# Designing an antibody Fv against Cmr5

The target was CRISPR type III-B/RAMP module-associated protein Cmr5 from an Anaerolineales bacterium: MSEEKNAAIWQMEIERYTDQLVRDADQLLSEDRVKKIAGLRGTSQLNLLLGVARETSSVEVVRSWVFYQMGRRETRDAWKGTGFGAGLVKQFDKMAEWANDVCQKAYQEKRPEEVQRAHITFVRLFAGYAKRWYVARGGQE

The starting Fv was: VH: QVQLVESGGNVVQPGRSLRLSCTASGFILSVATMHWVRQAPDKGLEWVAIIRTGGFSKFYADSVKGRFTISRDNSKDTLYLQMNSLRAEDTAVYYCAKVTYLRNSSGGMGVWGQGTTVTVSS VL: DIQMTQSPSTLSASVGDRVTITCRASQSVFSNLAWYQQKPGKAPKLLIYKASSLQSGVPSRFSGSGSGTEFTLTISGLQPDDFATYYCQQDEDLVTFGQGTKVEIK

A model of the two together, with the target as the first chain:
Amino acid sequence: MSEEKNAAIWQMEIERYTDQLVRDADQLLSEDRVKKIAGLRGTSQLNLLLGVARETSSVEVVRSWVFYQMGRRETRDAWKGTGFGAGLVKQFDKMAEWANDVCQKAYQEKRPEEVQRAHITFVRLFAGYAKRWYVARGGQE
Amino acid sequence: QVQLVESGGNVVQPGRSLRLSCTASGFILSVATMHWVRQAPDKGLEWVAIIRTGGFSKFYADSVKGRFTISRDNSKDTLYLQMNSLRAEDTAVYYCAKVTYLRNSSGGMGVWGQGTTVTVSS
Amino acid sequence: DIQMTQSPSTLSASVGDRVTITCRASQSVFSNLAWYQQKPGKAPKLLIYKASSLQSGVPSRFSGSGSGTEFTLTISGLQPDDFATYYCQQDEDLVTFGQGTKVEIK
């Protein structure tokens, strides 16, 4: 199967997850959770999440950054105390298995680098949808 | 189909080391979230360790921190638990477990091995 | 460290009974709560995830509810296959299990 056909299938399979990404972001950034986050210190760090995800191909780097926000005194209430950080990390873990599913459908053989690329693609999409739900529900830019 | 098989359980003296293996099949280990969970005789479940994708996000229960190391070798599809400075209270059946997340599943340890028994006694 | 406390530790029930097991967290775990069933000599089996979502292949007589610090597993119309030990588990902050609830035949 040609690389062009494989790439098209890969993109189609990513897109099949987009509705679920939006719904999962909706649930993570519920009205109640956004209200709790918006009243706390360190909410400016939510603006940086998508930027961090775009600066690296490694979901481990993004996850490490989220754990850092959960541990810092200045951001801990917003990231750990509301359950947002733990929920976000669980979403990243789920997307690793989605990334594998995408690549199993797009390729006849295992492609670990393509799985990594799909994984960070999902994380970037999710971060964008999460930011949109946050703003829609009264969170500060 | 997803399967997990633990091995390496043995009878050892306190202070010694042991390495447990968990052979994985039916999925790519490097993209999975994996746990070790133990159960002492006639006791409840106790979480031991987690390893997330990429292999650098590792966390441990306080009872084993500094003594146990979770790791994986993706070329062998094998998860490991290196157990150093073993104590009598580490005596348990050790399970490896895989978190299941595909599509509408949002978490939980959905796949477990059969367990391997570690006995630490003088 | 989030402590999970189950009650009761043991209960006796008959086939057909409605059984309720409670799990209480020392601090909020939001909905990051799972329930497992374990029979002697066997690995645990996942029943419920996200506090209330039924795992595929689990009979609909099992249900979960709750959020925050208090959670309930309910078995409606207990069957012979349901005599086992049940554990709750949080994964909001690391992972902890409850101490277990053994459901015995009356």

The site was largely helical and rich in charge. The heavy chain (HC) met the target's acidic Glu60, Asp93 and Glu97, along with neighbours including Arg63 and Phe67, while the light chain (LC) reached Lys80, Thr82, Gly83 and Lys90. Binder residues carry an HC or LC prefix, and unprefixed residues belong to the target. Numbering is sequential along each chain, not by an antibody scheme. All structures and changes in binding were computed, and none was measured.

## The LC edge and the acidic centre

Introducing LC F30I gave a large decline in predicted binding. LC Phe30 had rested against Thr82 and Gly83, and with isoleucine the complex could not be modelled reliably. A flat ring may suit the exposed backbone around a glycine better than a branched side chain does.

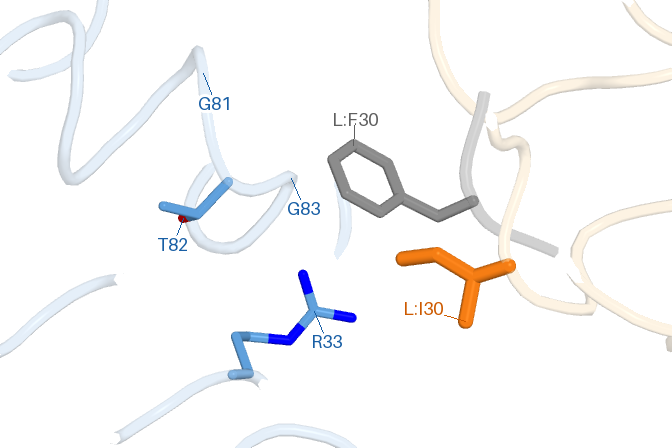
LC F30I near Thr82 and Gly83, with the old side chain in gray, the new one in orange and target residues in blue. The close-ups each come from a single predicted structure, whose polar contacts are dashed; a bond that most other predictions lack is treated as absent in the text.

For the HC Y101R variant, predicted binding remained about the same. The tyrosine had lain against Asp93 and Lys94, whereas arginine formed salt bridges with Glu97 and Asp101. The new charge pairing may simply have offset the lost packing, and the starting design was retained.

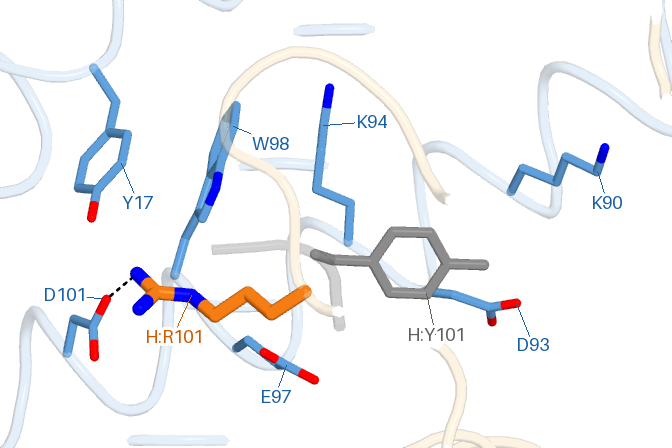
HC Y101R with Asp93, Lys94, Glu97 and Asp101.

HC R52Y with LC D91E rendered the Fv a weaker predicted binder. The tyrosine added contact with Phe67 but gave up the arginine's salt bridge to Asp93, which gained a hydrogen bond from HC Thr33. LC Glu91 preserved the bridge to Lys90. The lost charge pair was a plausible cause, though neither substitution was tested alone.

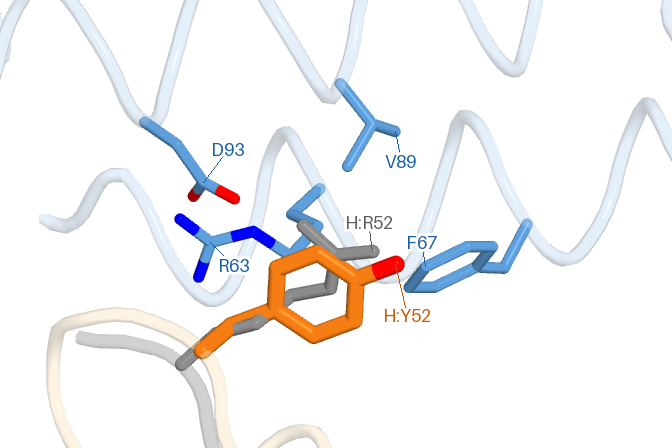
HC R52Y among Arg63, Phe67, Val89 and Asp93.

For HC V99L, the predicted outcome was a large loss of affinity. HC Val99 had only grazed Glu97, and the variant yielded no dependable binding pose. So marginal a contact did not explain the loss.

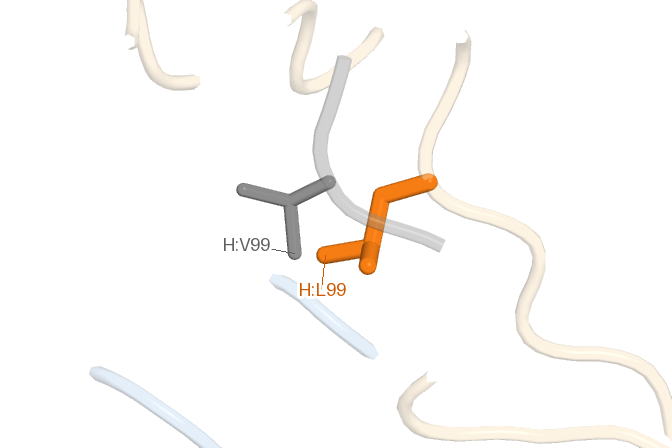
HC V99L, with no target residue close enough to draw.

The variant with HC T33V and HC R103D, modelled in complex with the target, was seemingly a stronger binder. Valine settled against Asp93, which threonine had hardly reached. HC Arg103 had sat near the similarly charged Lys105, while the aspartate made no steady contact. HC Thr53 also gained packing with Asp93, and HC Tyr101 with Glu97. Closer packing, relief of repulsion or both may have helped, and the pair was carried forward.

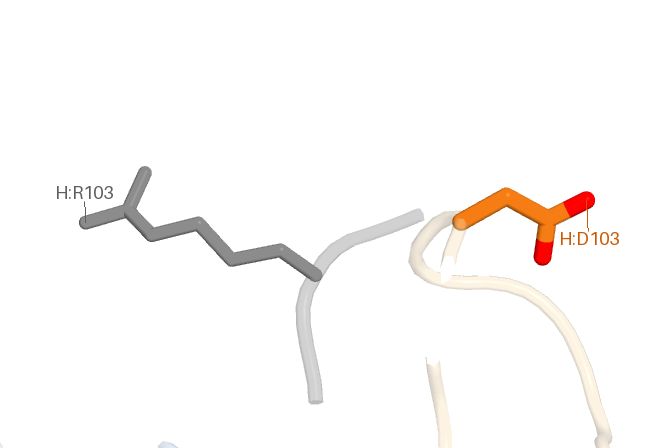
HC R103D, with the old binder laid onto the new pose and no target residue near enough to draw.

## The flanks and the Asp93 contacts

The variant with HC F56G and LC F30L was predicted to perform far worse than the running best. Glycine gave up most of the contact with Glu60, and leucine left Thr82 and Gly83 to brush Arg33. The LC Asn32 hydrogen bond to Lys90 and the LC Asp93 salt bridge to Lys80 also disappeared, suggesting that removing both rings had unsettled the wider interface.

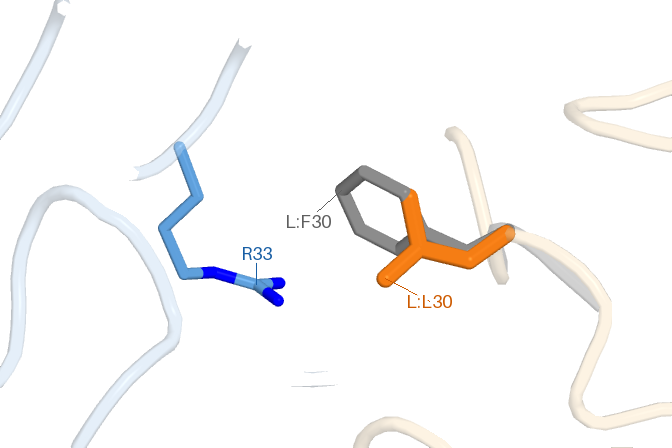
LC F30L near Arg33, with the old binder laid onto the new pose.

Introducing HC V33Y and HC S57F brought a steep decline in predicted binding. HC Val33 had packed against Asp93, while HC Ser57 had skimmed Glu60, Arg63 and Phe67. No reliable pose emerged, perhaps because one or both rings lacked room.

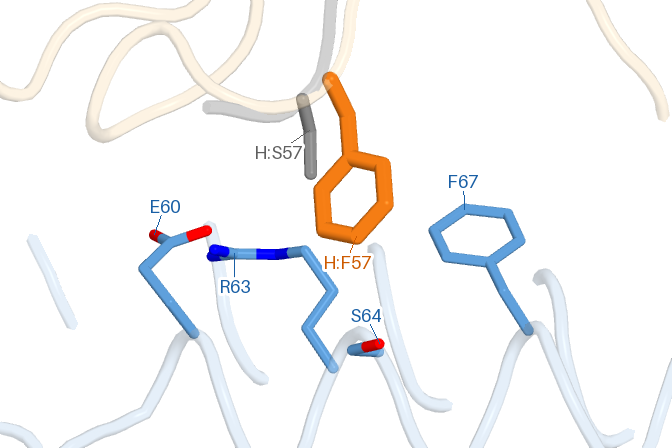
HC S57F with Glu60, Arg63, Ser64 and Phe67.

For the LC D91L variant, binding was expected to deteriorate. The aspartate's salt bridge with Lys90 gave way to a backbone hydrogen bond, and HC Arg52 shifted its packing from Asp93 to Arg63. A neutral side chain appeared a poor replacement for a carboxylate beside this lysine.

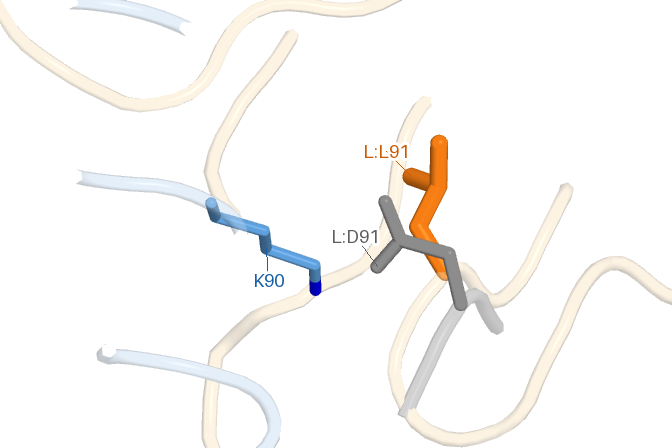
LC D91L beside Lys90.

HC V33A with HC Y101N left the Fv less potent in modelled binding. Alanine still met Asp93, and asparagine kept Lys94 and Glu97, losing Asp93 but adding a backbone hydrogen bond to Trp98. Further away, HC Ile28 lost Asn100, LC Phe30 lost Gly83 and LC Asp93 lost Lys80. These peripheral losses may have outweighed the new contacts.

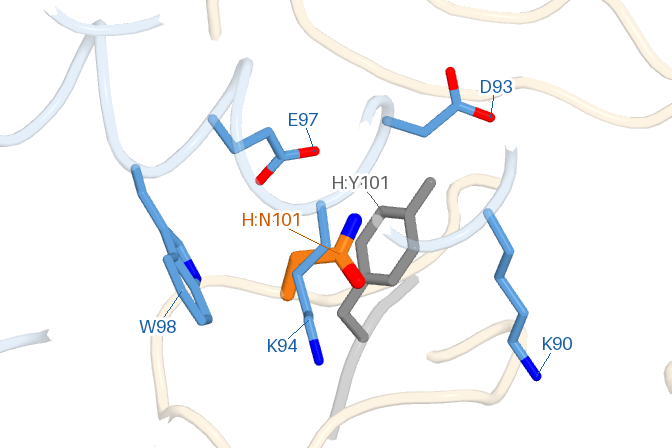
HC Y101N with Asp93, Lys94, Glu97 and Trp98.

For HC R52L with HC T53A, the prediction was a loss of affinity. Leucine made only glancing contacts and could not form a salt bridge with Asp93. Alanine kept the backbone hydrogen bond to Arg63 but lost threonine's side-chain bond to it and the packing on Ala96. Either loss of polar contact could have mattered.

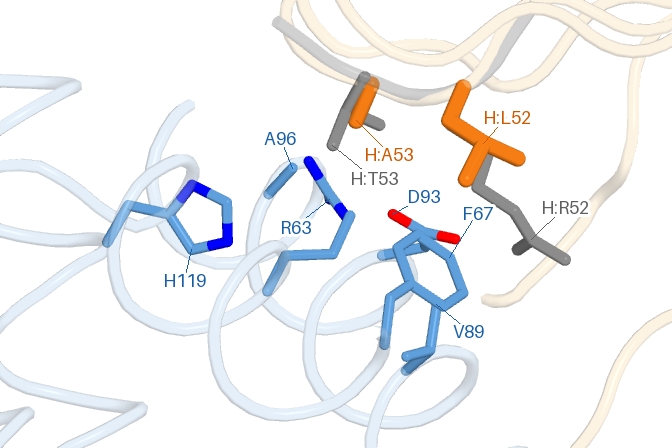
HC R52L and HC T53A with Arg63, Val89, Asp93 and Ala96.

## CDR-H3 and the surface around Lys90

The HC S106L variant, as modelled, appeared to be a stronger binder. Serine had packed against Lys90, and leucine extended that contact to Gln91. Lysine and glutamine both have hydrocarbon stems beneath their polar tips, which a larger nonpolar side chain could plausibly cover. The substitution joined the running best.

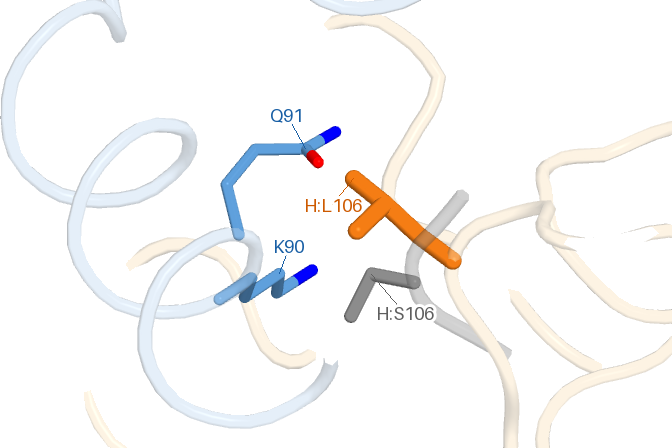
HC S106L beside Lys90 and Gln91.

The variant with HC F56Y and HC L106Y performed far worse than the running best in the predictions. Both tyrosines kept their predecessors' packing partners, and HC Tyr106 added a hydrogen bond to Gln91. Despite some gains elsewhere, HC Val31 lost Glu97, LC Phe30 lost Gly83 and the Lys80 salt bridge broke. The extra bulk may have altered how the Fv sat.

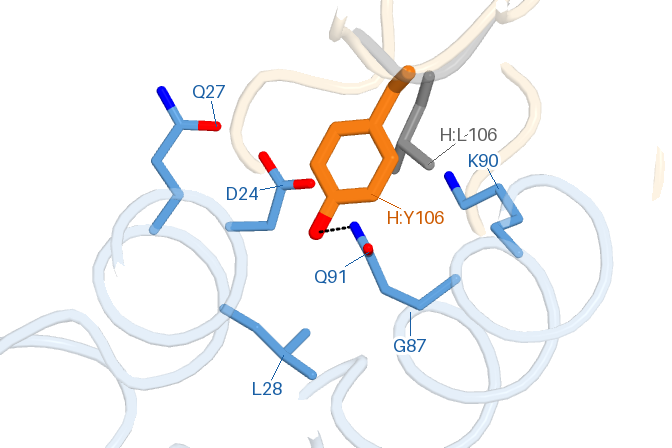
HC L106Y with Asp24, Gln27, Lys90 and Gln91.

Introducing HC N104D produced no real shift in predicted binding. Asparagine had packed against Gln20, whereas aspartate lay loosely near Gln20, Asp24, Gln27 and Lys94. A new backbone hydrogen bond between HC Asp103 and Lys94 may have compensated. The substitution was not kept.

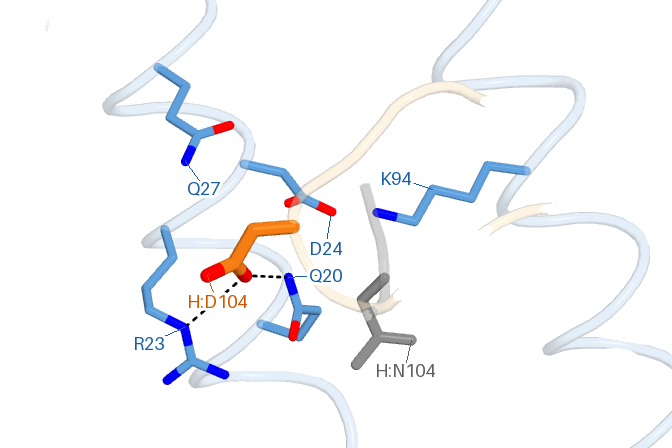
HC N104D near Gln20, Asp24, Gln27 and Lys94, with the old binder laid onto the new pose.

## Around Asp93 and Glu97

For the HC R52I variant, predicted binding deteriorated sharply. Arginine had lain against Val89 and formed a salt bridge with Asp93, and with isoleucine no trustworthy pose was found. This suggested that Asp93 needed a polar partner here, although isoleucine's branched shape might also have fitted badly.

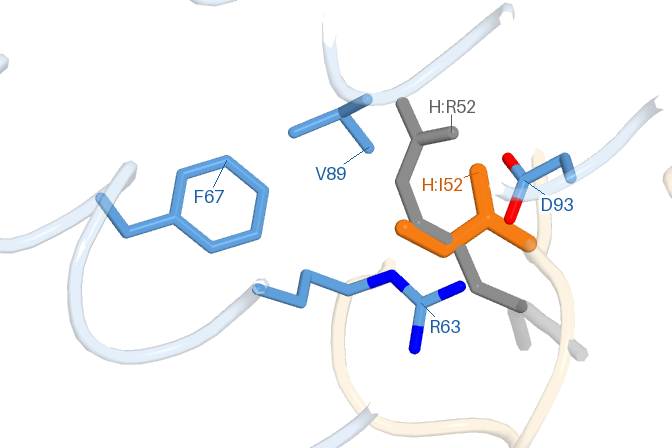
HC R52I among Arg63, Phe67, Val89 and Asp93.

HC V99L, tried again on the current running best, made the Fv neither more nor less potent in predicted binding. Leucine grazed Glu97 as valine had, and LC Asp91 gained a backbone hydrogen bond to Lys90. It was not kept. Its heavy cost in the starting design suggested a dependence on the surrounding sequence, which the contacts did not explain.

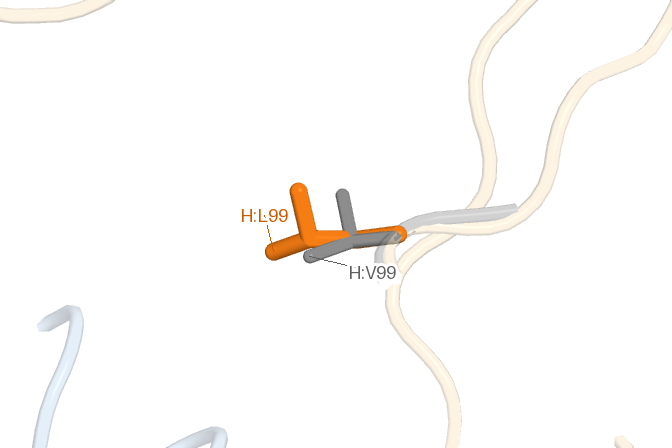
HC V99L, with no target residue within drawing distance.

For HC Y101F with LC D93G, the computed outcome was a large loss of affinity. Phenylalanine held Lys94 and Glu97 and also reached Asp93, though HC Arg52 stopped packing there. Glycine abolished the salt bridge to Lys80. That seemed the likelier cause, but the two substitutions were not separated.

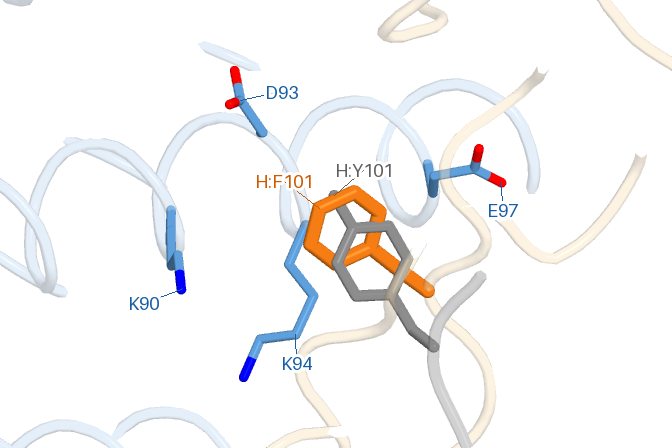
HC Y101F with Lys90, Asp93, Lys94 and Glu97.

The variant with HC R52H and HC L102H, modelled on the target, was seemingly a stronger binder. HC His52 replaced the salt bridge to Asp93 with a hydrogen bond and packed against Arg63 and Asp93, while HC Thr53 gained a backbone hydrogen bond to Asp93. A mostly neutral histidine may have satisfied the aspartate without placing positive charge near Arg63. Neither residue at HC 102 made steady target contact, but an indirect contribution could not be excluded. Both substitutions were kept.

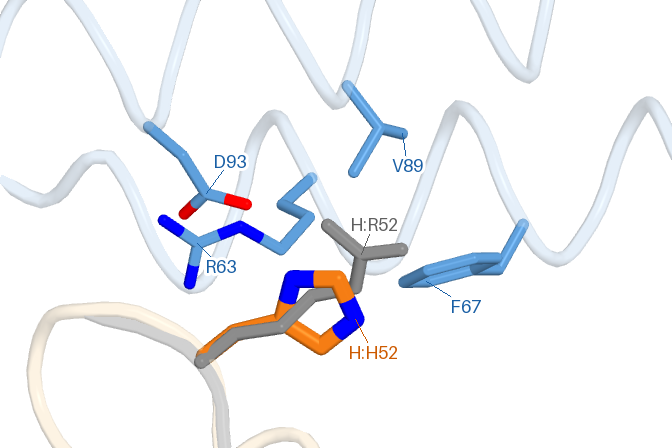
HC R52H among Arg63, Phe67, Val89 and Asp93.

## The whole interface

The best design overall carried HC T33V, R52H, L102H, R103D and S106L, with the LC unchanged. Its interface was modelled with confidence, and it was predicted to bind far better than the starting Fv.

Its sequence was: VH: QVQLVESGGNVVQPGRSLRLSCTASGFILSVAVMHWVRQAPDKGLEWVAIIHTGGFSKFYADSVKGRFTISRDNSKDTLYLQMNSLRAEDTAVYYCAKVTYHDNSLGGMGVWGQGTTVTVSS VL: DIQMTQSPSTLSASVGDRVTITCRASQSVFSNLAWYQQKPGKAPKLLIYKASSLQSGVPSRFSGSGSGTEFTLTISGLQPDDFATYYCQQDEDLVTFGQGTKVEIK

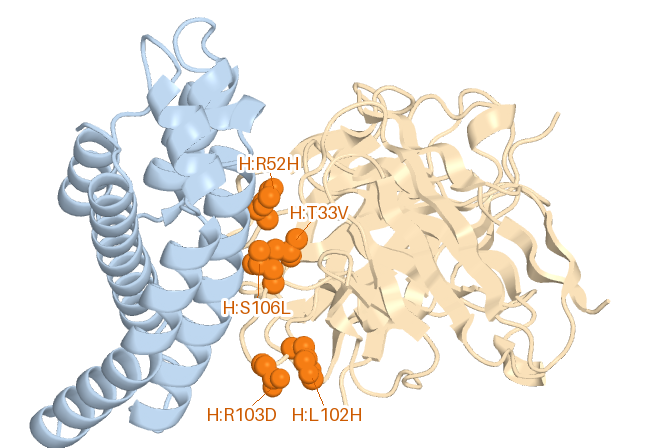
The whole final complex, with the target in pale blue, the binder in pale orange and side chains that differ from the start as orange spheres.

At the centre, the predictions favoured surrounding Asp93 with compact packing and polar partners: valine at HC 33, histidine at HC 52 and threonine at HC 53, which also bonded to Arg63. Nearby, HC Lys98 paired with Glu97 and HC Tyr101 covered Lys94 and Glu97, though arginine did about as well at HC 101 in the starting design. Leucine was favoured at HC 106, against Lys90 and Gln91. Removing the positive charge at HC 103 accompanied a gain but was never tested alone.

On the flanks, the predictions favoured acidic side chains at LC 91 and LC 93, facing Lys90 and Lys80, and phenylalanine at LC 30, over Thr82 and Gly83. The case for HC Phe56 against Glu60 rested only on paired substitutions.

The predictions disfavoured aliphatic residues at HC 52 or LC 30, and the bulkier aromatic pairs tried at HC 33 and 57 and at HC 56 and 106. They also argued against trading the LC contacts for local gains, since every modelled complex that lost the Lys80 salt bridge fared worse, whatever it gained elsewhere.